Client: The target is a bacterial NUDIX domain-containing protein, with this sequence: MAGERSVGLLLYRKRPPEGHVEVLIAKMGGPFWANKHAHSWTVPKGLVTEADADDAAAAEREFAEEMGRSAPPGTSADLGTSRSGSKTIVVLAREGDFDADDIVSNTFEVEWPPRSGLVQQFPEVERASWVTPQDARQLLAKSQTVFIDRLLELLANTGEVSG

The starting design is an 83-residue minibinder: QRIEDQFDELRDALEFIIDLYKEAEDNSDVRAILTRLWNRAQALLAEVRRAAAAGIDPFDDDAIDDLFDEAQDIYKRMVRRRR

Predicted starting complex, target first:
């Protein structure tokens, strides 16, 4: 299953009074990403497993595992896929709030630098932040920036339907 | 300078994949995936070498970042199974 299908949950919220959209993204942890700024963040995502009933279930499980808390409840909209080499990334969007400053990330151990004999611990998610779509395009891995455009297109098409 | 950064990152990716492969000794499915990633990393290295000889930029950074992202996904799968 690894490397074939990864599913993420892109939370968004609208900030009063103008209703400007913000999205929740996570800084990828680990030694490769630690010193990178641009394109080193991710939608919280992970590999689908056989135990997951569907993409939505996988996205919720991965969000909770990486962020330490369940995503807020709500309906998810499918933003489709993005391809990156042999990997397919699926992102679902959901409106909701989340305390980005209060995440709990699992850690992993890796020998870094490679072949140094030095085993170091890194968080899977270094931190999370609510950012503007413009900032998200600069911070997210390049394969994921398309999901920001699709989110904005979706919101423009559905406008202020529930009023 | 950009070529040198690409070589450094690709070397780091290859060594990370090797380390994961060693850790996955009892899991043939994971090892097969890591072998595929290793082969892709070697192909990218060959492209970087050819581009360096021709004096051009070999590829964009996305391919290397993709290798690390996939390798880290495998690592997370391995760690979560052990926990």
């Amino acid at each position: 299953m690894a490397g074939e299908r990864s599913v993420g949950l892109l939370l968004y919220r609208k900030r009063p009074p103008e209703g400007h959209v913000e999205v929740l993204i996570a800084k990828m942890g680990g030694p490769f990403w630690a010193n990178k700024h641009a394109h080193s963040w991710t939608v919280p995502k992970g590999l689908v497993t056989e135990a997951d009933a569907d993409d939505a279930a996988a996205a919720e499980r991965e969000f909770a595992e990486e962020m330490g808390r369940s995503a807020p409840p709500g309906t998810s909209a499918d933003l489709g896929t993005s391809r990156s080499g042999s990997k397919t990334i699926v992102v679902l969007a959901r409106e909701g709030d989340f305390d980005a400053d209060d995440i709990v990330s699992n850690t992993f151990e890796v020998e870094w630098p490679p072949r140094s004999g030095l085993v170091q611990q890194f968080p899977e998610v270094e931190r999370a932040s609510w950012v503007t779509p413009q900032d998200a395009r600069q911070l997210l891995a390049k394969s994921q920036t398309v999901f920001i455009d699709r989110l904005l297109e979706l919101l423009a098409n559905t406008g202020e339907v529930s009023g | 300078q950009r070529i040198e950064d690409q070589f450094d990152e690709l070397r780091d990716a290859l060594e990370f994949i090797i380390d994961l492969y060693k850790e996955a000794e009892d899991n043939s499915d994971v090892r097969a995936i890591l072998t595929r990633l290793w082969n892709r990393a070697q192909a990218l290295l060959a492209e970087v070498r050819r581009a360096a000889a021709a004096g051009i930029d070999p590829f964009d950074d996305d391919a290397i970042d993709d290798l690390f992202d996939e390798a880290q996904d495998i690592y997370k799968r391995m760690v979560r199974r052990r926990r």

How does it sit?

Consultant: It uses its first and third helices. From helix 1, E9, D12, E15 and F16 meet the target's F32, K36 and the stretch from V110 to R115. Helix 3 sets F68 against the target's F32 and Y75 against its F108, among many charged contacts. The structures and the changes in binding all come from computation, not experiment.

Client: What does F68→L do?

Consultant: Computed binding stays about level. Leucine keeps the contact with the target's F32 and also reaches W33, while the binder's Q72 loses its hydrogen bond to W33. A smaller hydrophobic side chain seems adequate in this setting, but the starting design remains the incumbent, the best so far.

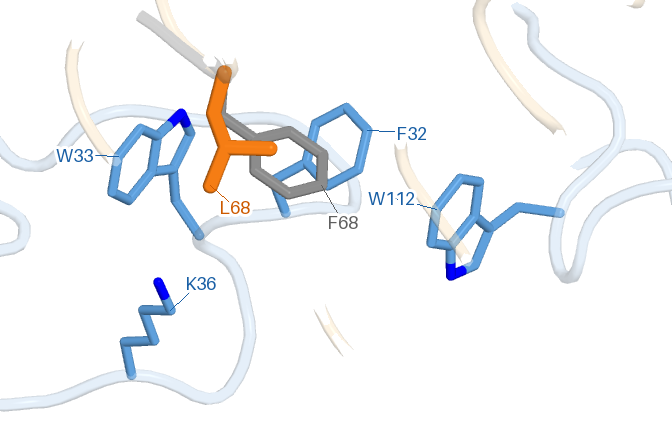
F68→L beside the target's F32, W33, K36 and W112, with the old side chain gray, the new one orange and target residues blue. These views use one predicted model apiece and draw its polar contacts as dashes; the text counts only contacts that most of the models share.

Client: And E15→L/V79→Q?

Consultant: That variant is a better predicted binder and becomes the incumbent. Leucine lies against the target's P114 and R115 as glutamate does, and may suit the proline ring and the arginine's hydrocarbon stem better. The binder's D19 gains a salt bridge to R115, though its K22 now sits near that like charge. V79 only grazes the target's F108, and Q79 has no consistent partner. Neither substitution can be credited alone.

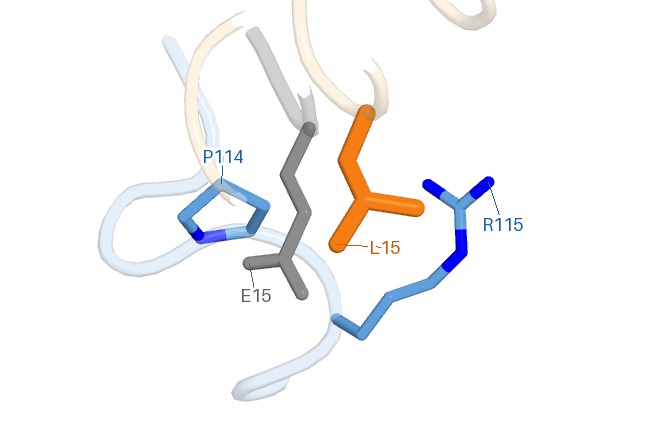
E15→L with the target's P114 and R115.

Client: How does Y75→L fare?

Consultant: Computed binding goes up, so the leucine is carried forward. Tyrosine touches the target's F108 and hydrogen-bonds to the backbone of E109. Leucine gives up that bond but contacts both F108 and V110, while the binder's Q79 takes over the backbone bond and also meets F108. The shorter side chain plausibly fits this hydrophobic strand surface better and leaves room for the glutamine.

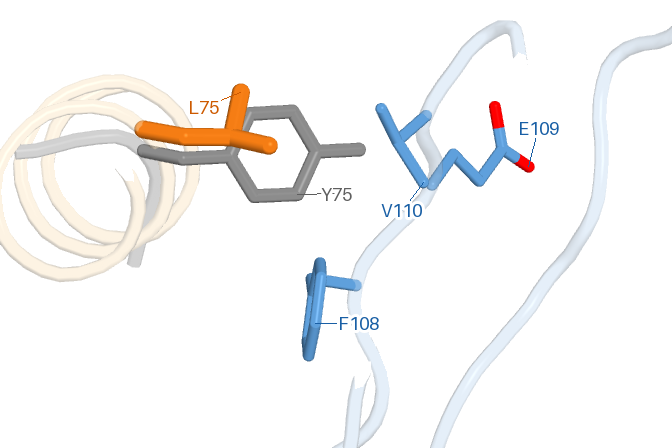
Y75→L with the target's F108, E109 and V110.

Client: What about S28→A/K76→I?

Consultant: The pair makes a better predicted binder, and both substitutions stay. Position 28, in helix 2, is away from the target with either residue, although alanine generally favors a helix. Isoleucine keeps lysine's contacts with the target's F108 and E124, and the binder's Q72 now touches F108 too. More hydrophobic cover for that ring may help, but the two effects cannot be separated.

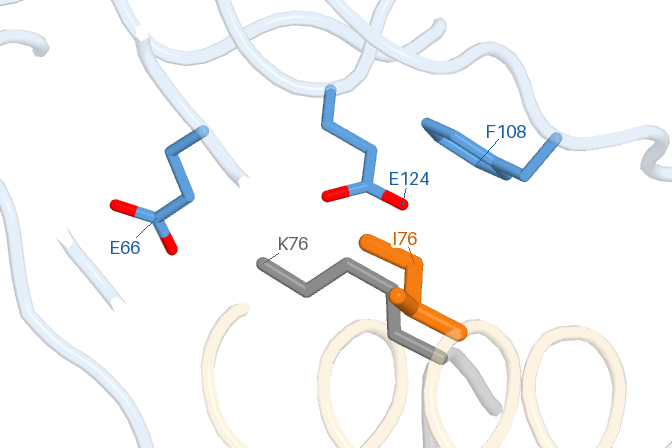
K76→I with the target's E66, F108 and E124.

Client: What happens with D69→E/R80→K?

Consultant: Computed binding goes up, making this the incumbent. D69 forms salt bridges with the target's K45 and K87; the longer glutamate keeps K45, lets go of K87 and rests against W33. R80 pairs with the target's E62, E65 and E124 but lies near its positive R61, whereas lysine pairs only with E124 and avoids R61. The binder's D62 also gains contacts across the target's A141 to S143. Any of these shifts could contribute.

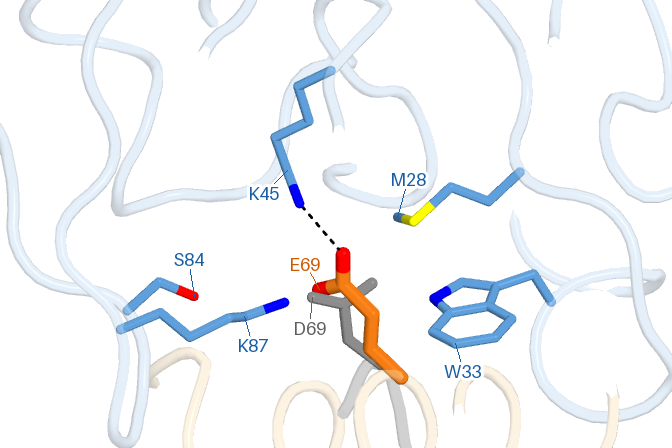
D69→E with the target's M28, W33, K45, S84 and K87.

Client: And D66→Y?

Consultant: It is neither a better nor a poorer predicted binder, so the incumbent stands. Aspartate hydrogen-bonds to the target's S84 and the backbone of G85. Tyrosine instead lies along S84, G85 and K87 and bonds to S86, while the binder's D62 loses some of its hold on A141 and S143. The gains and losses appear to cancel.

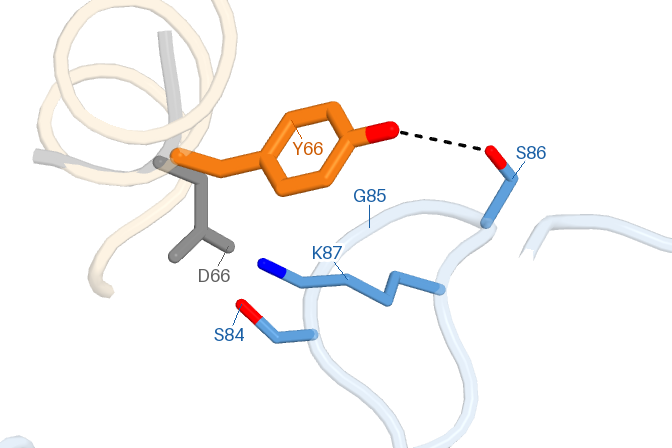
D66→Y with the target's S84, G85, S86 and K87.

Client: What comes of D12→N/L75→F?

Consultant: Computed binding goes down, and neither is kept. Asparagine touches the target's W112 and P114 just as aspartate does, though without the charge. Phenylalanine adds E109 to leucine's contacts with F108 and V110, but the binder's D62 loses its links to A141 and S143. The bulkier ring may shift helix 3, although the asparagine could share the blame.

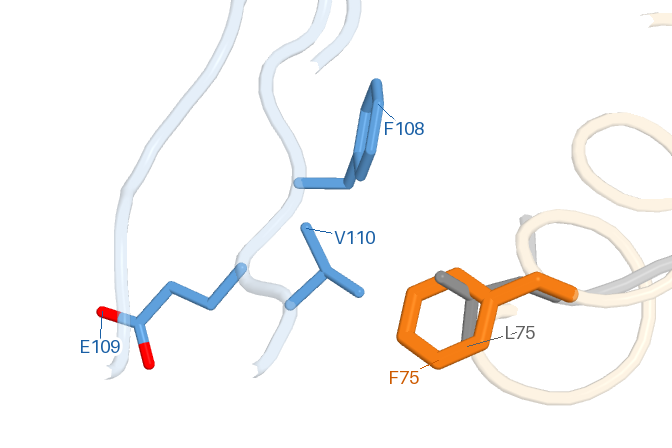
L75→F with the target's F108, E109 and V110.

Client: What does F68→L do in the present incumbent?

Consultant: Here it gives a poorer predicted binder and is dropped. F68 now spans the target's F32, W33 and W112, and leucine fails to reach W112. The binder's F16 also slips off W112 toward F32, which its E9 no longer touches. The ring seems to matter more once it ties that aromatic cluster together, so a substitution tolerated in one design can be costly in another.

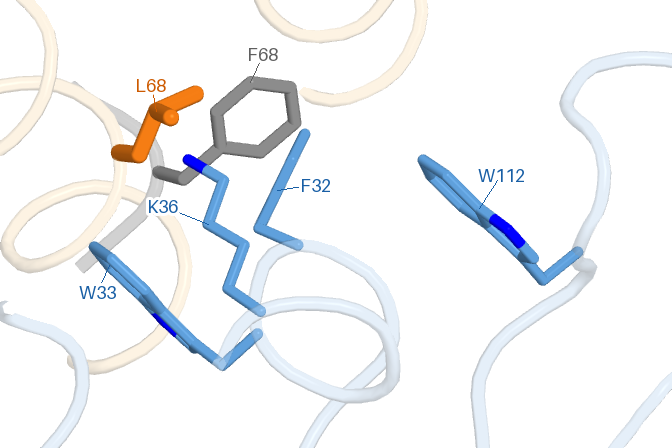
F68→L with the target's F32, W33, K36 and W112.

Client: How about L15→Y?

Consultant: Computed binding hardly moves, and leucine stays. Tyrosine rests against the same target residues, P114 and R115, with nothing changing elsewhere. That loop apparently accepts either an aliphatic or an aromatic neighbor, with no reward for extra size.

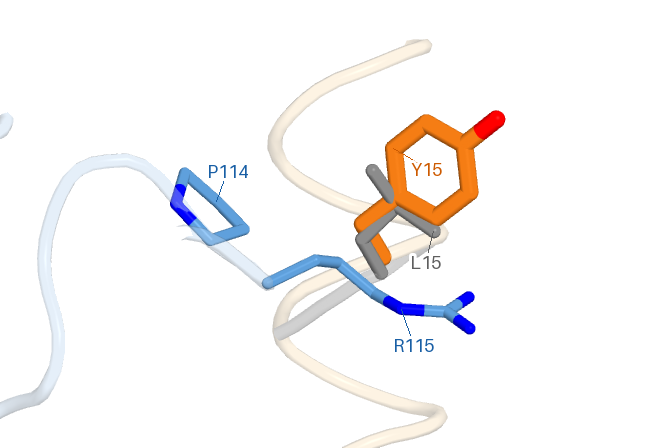
L15→Y with the target's P114 and R115.

Client: And E9→D/I33→L?

Consultant: Predicted binding is much the same, leaving the incumbent in place. The shorter aspartate still touches the target's F32 but loses the salt bridge to K36. In helix 2, I33 is clear of the target and leucine merely brushes its E4. The K36 bridge looks dispensable here, though a new one between the binder's K80 and the target's E65 may compensate.

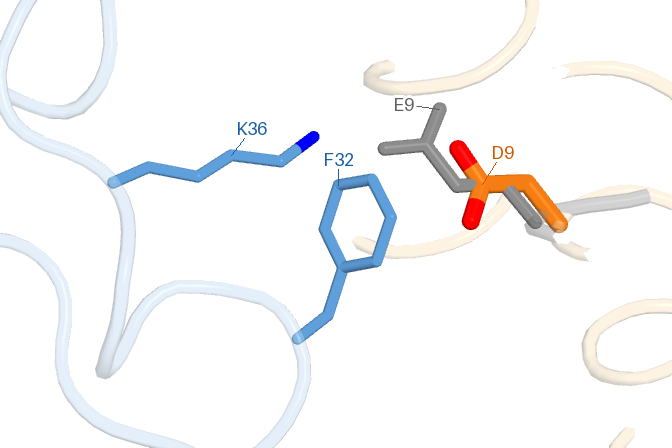
E9→D with the target's F32 and K36.

Client: What if the pair is E9→D/L75→F?

Consultant: That is a poorer predicted binder, so it is set aside. Aspartate loses the bridge to the target's K36 and now scarcely meets F32. Phenylalanine again covers F108, E109 and V110, and the binder's D62 again loses contacts around A141 to S143. Both variants carrying F75 fall back, while the other with D9 holds level, which points toward the phenylalanine without isolating it.

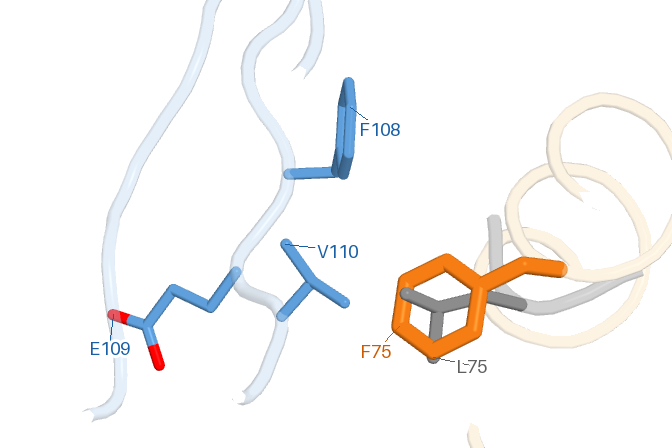
L75→F with the target's F108, E109 and V110.

Client: What does F16→Y/K80→R give?

Consultant: Computed binding goes down, and the incumbent is unchanged. Tyrosine keeps phenylalanine's contacts with the target's V110 and W112, but the binder's D12 loses W112. Arginine adds salt bridges to the target's E62 and E65 alongside E124, so extra ion pairs do not guarantee a gain. A hydroxyl may be unwelcome in the hydrophobic patch, or lysine may suit position 80 better, as the earlier gain with R80→K would also allow.

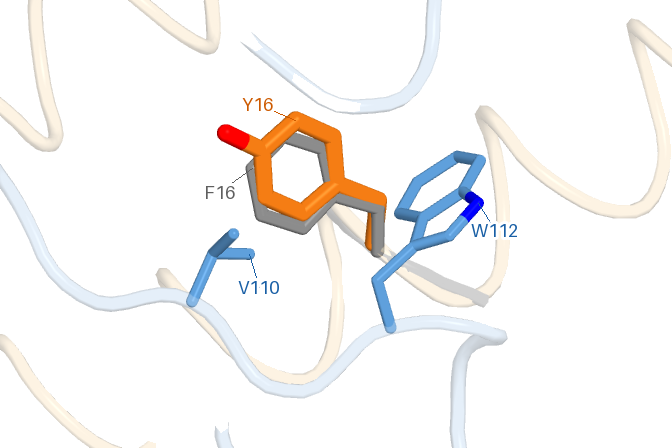
F16→Y with the target's V110 and W112.

Client: And F16→A?

Consultant: This is a far poorer predicted binder, so phenylalanine stays. Its ring lies against the target's V110 and W112, while alanine reaches neither, and the binder's D62 loses contacts along A141 to S143. With only one substitution involved, this is good evidence that the ring is a hydrophobic anchor in the model.

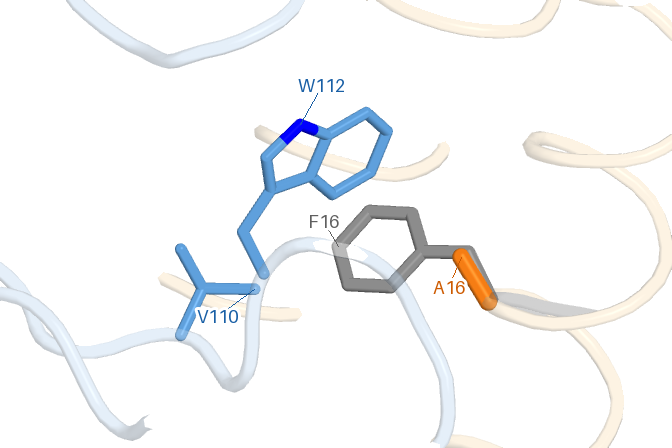
F16→A with the target's V110 and W112.

Client: How does E9→G/D66→S do?

Consultant: Computed binding goes down, and both are discarded. Glycine gives up the target's F32 and K36 and may also loosen helix 1. Serine only skims the target's S84 and G85, without aspartate's hydrogen bonds. Unlike the tyrosine at 66, it offers nothing in exchange, but either substitution could be responsible.

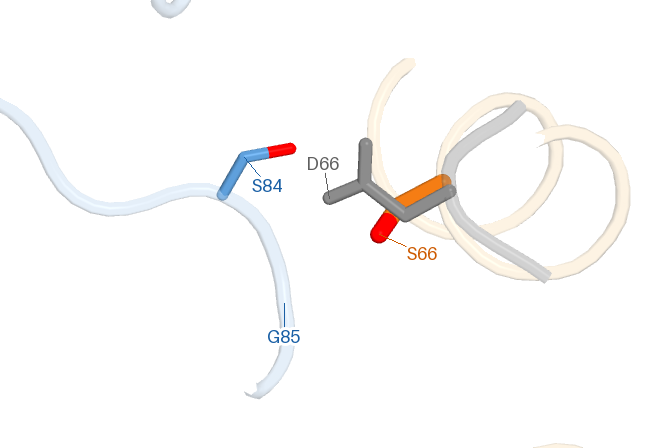
D66→S with the target's S84 and G85.

Client: What about L75→E?

Consultant: Computed binding goes down sharply, and leucine is retained. Where leucine sits against the target's F108 and V110, glutamate makes only glancing contact with them and E109. The binder's F16 also loses the target's W112. A charge on this hydrophobic surface is probably costly, since it must shed water without finding a positive partner.

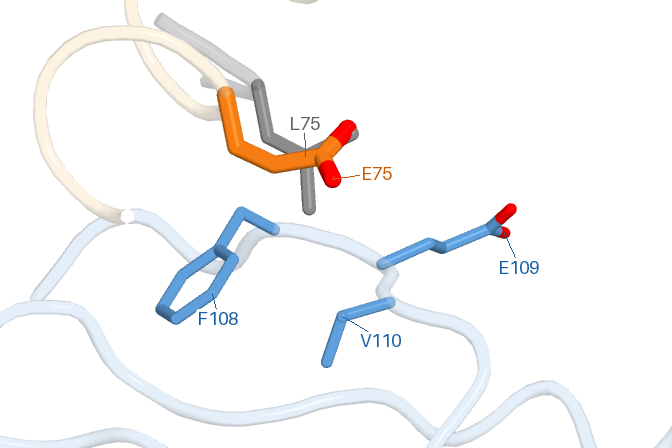
L75→E with the target's F108, E109 and V110.

Client: Which design comes out best overall?

Consultant: The one carrying E15→L/S28→A/D69→E/Y75→L/K76→I/V79→Q/R80→K. It is a far better predicted binder than the start, and its interface is modelled with confidence. Its sequence is: QRIEDQFDELRDALLFIIDLYKEAEDNADVRAILTRLWNRAQALLAEVRRAAAAGIDPFDDDAIDDLFEEAQDILIRMQKRRR

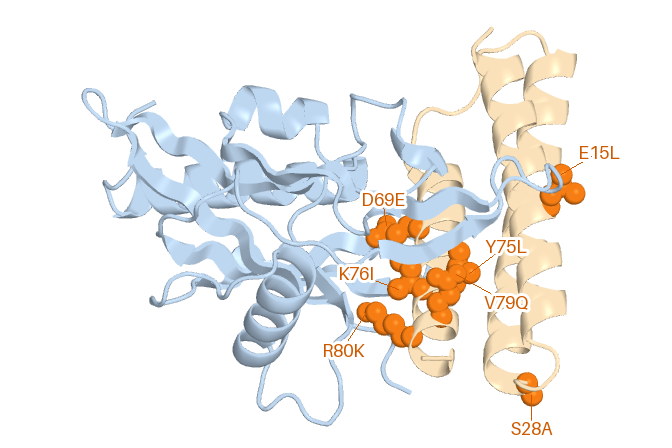
The final complex, with the target pale blue, the binder pale orange and side chains that differ from the start as orange spheres.

Client: So what does this target want from a binder?

Consultant: The predictions favor a hydrophobic center: phenylalanine at binder position 16 against the target's V110 and W112, phenylalanine at 68 across F32, W33 and W112, and leucine at 75 on F108 and V110. Leucine or tyrosine serves at 15, beside the target's P114 and R115.

Around that center, the favored design has I76 on the target's F108, Q79 bonded to the E109 backbone, E69 paired with K45 and K80 with E124, though each arrives with another substitution. The binder's D62 holds the target's A141 to S143, and position 66 takes aspartate or tyrosine against the S84 loop.

The predictions argue most strongly against alanine at 16 and a negative charge at 75. They also disfavor an aromatic ring at 75, leucine at 68 once the ring there reaches W112, and trimming 9 and 66 together. Added salt bridges alone are no assurance of stronger predicted binding.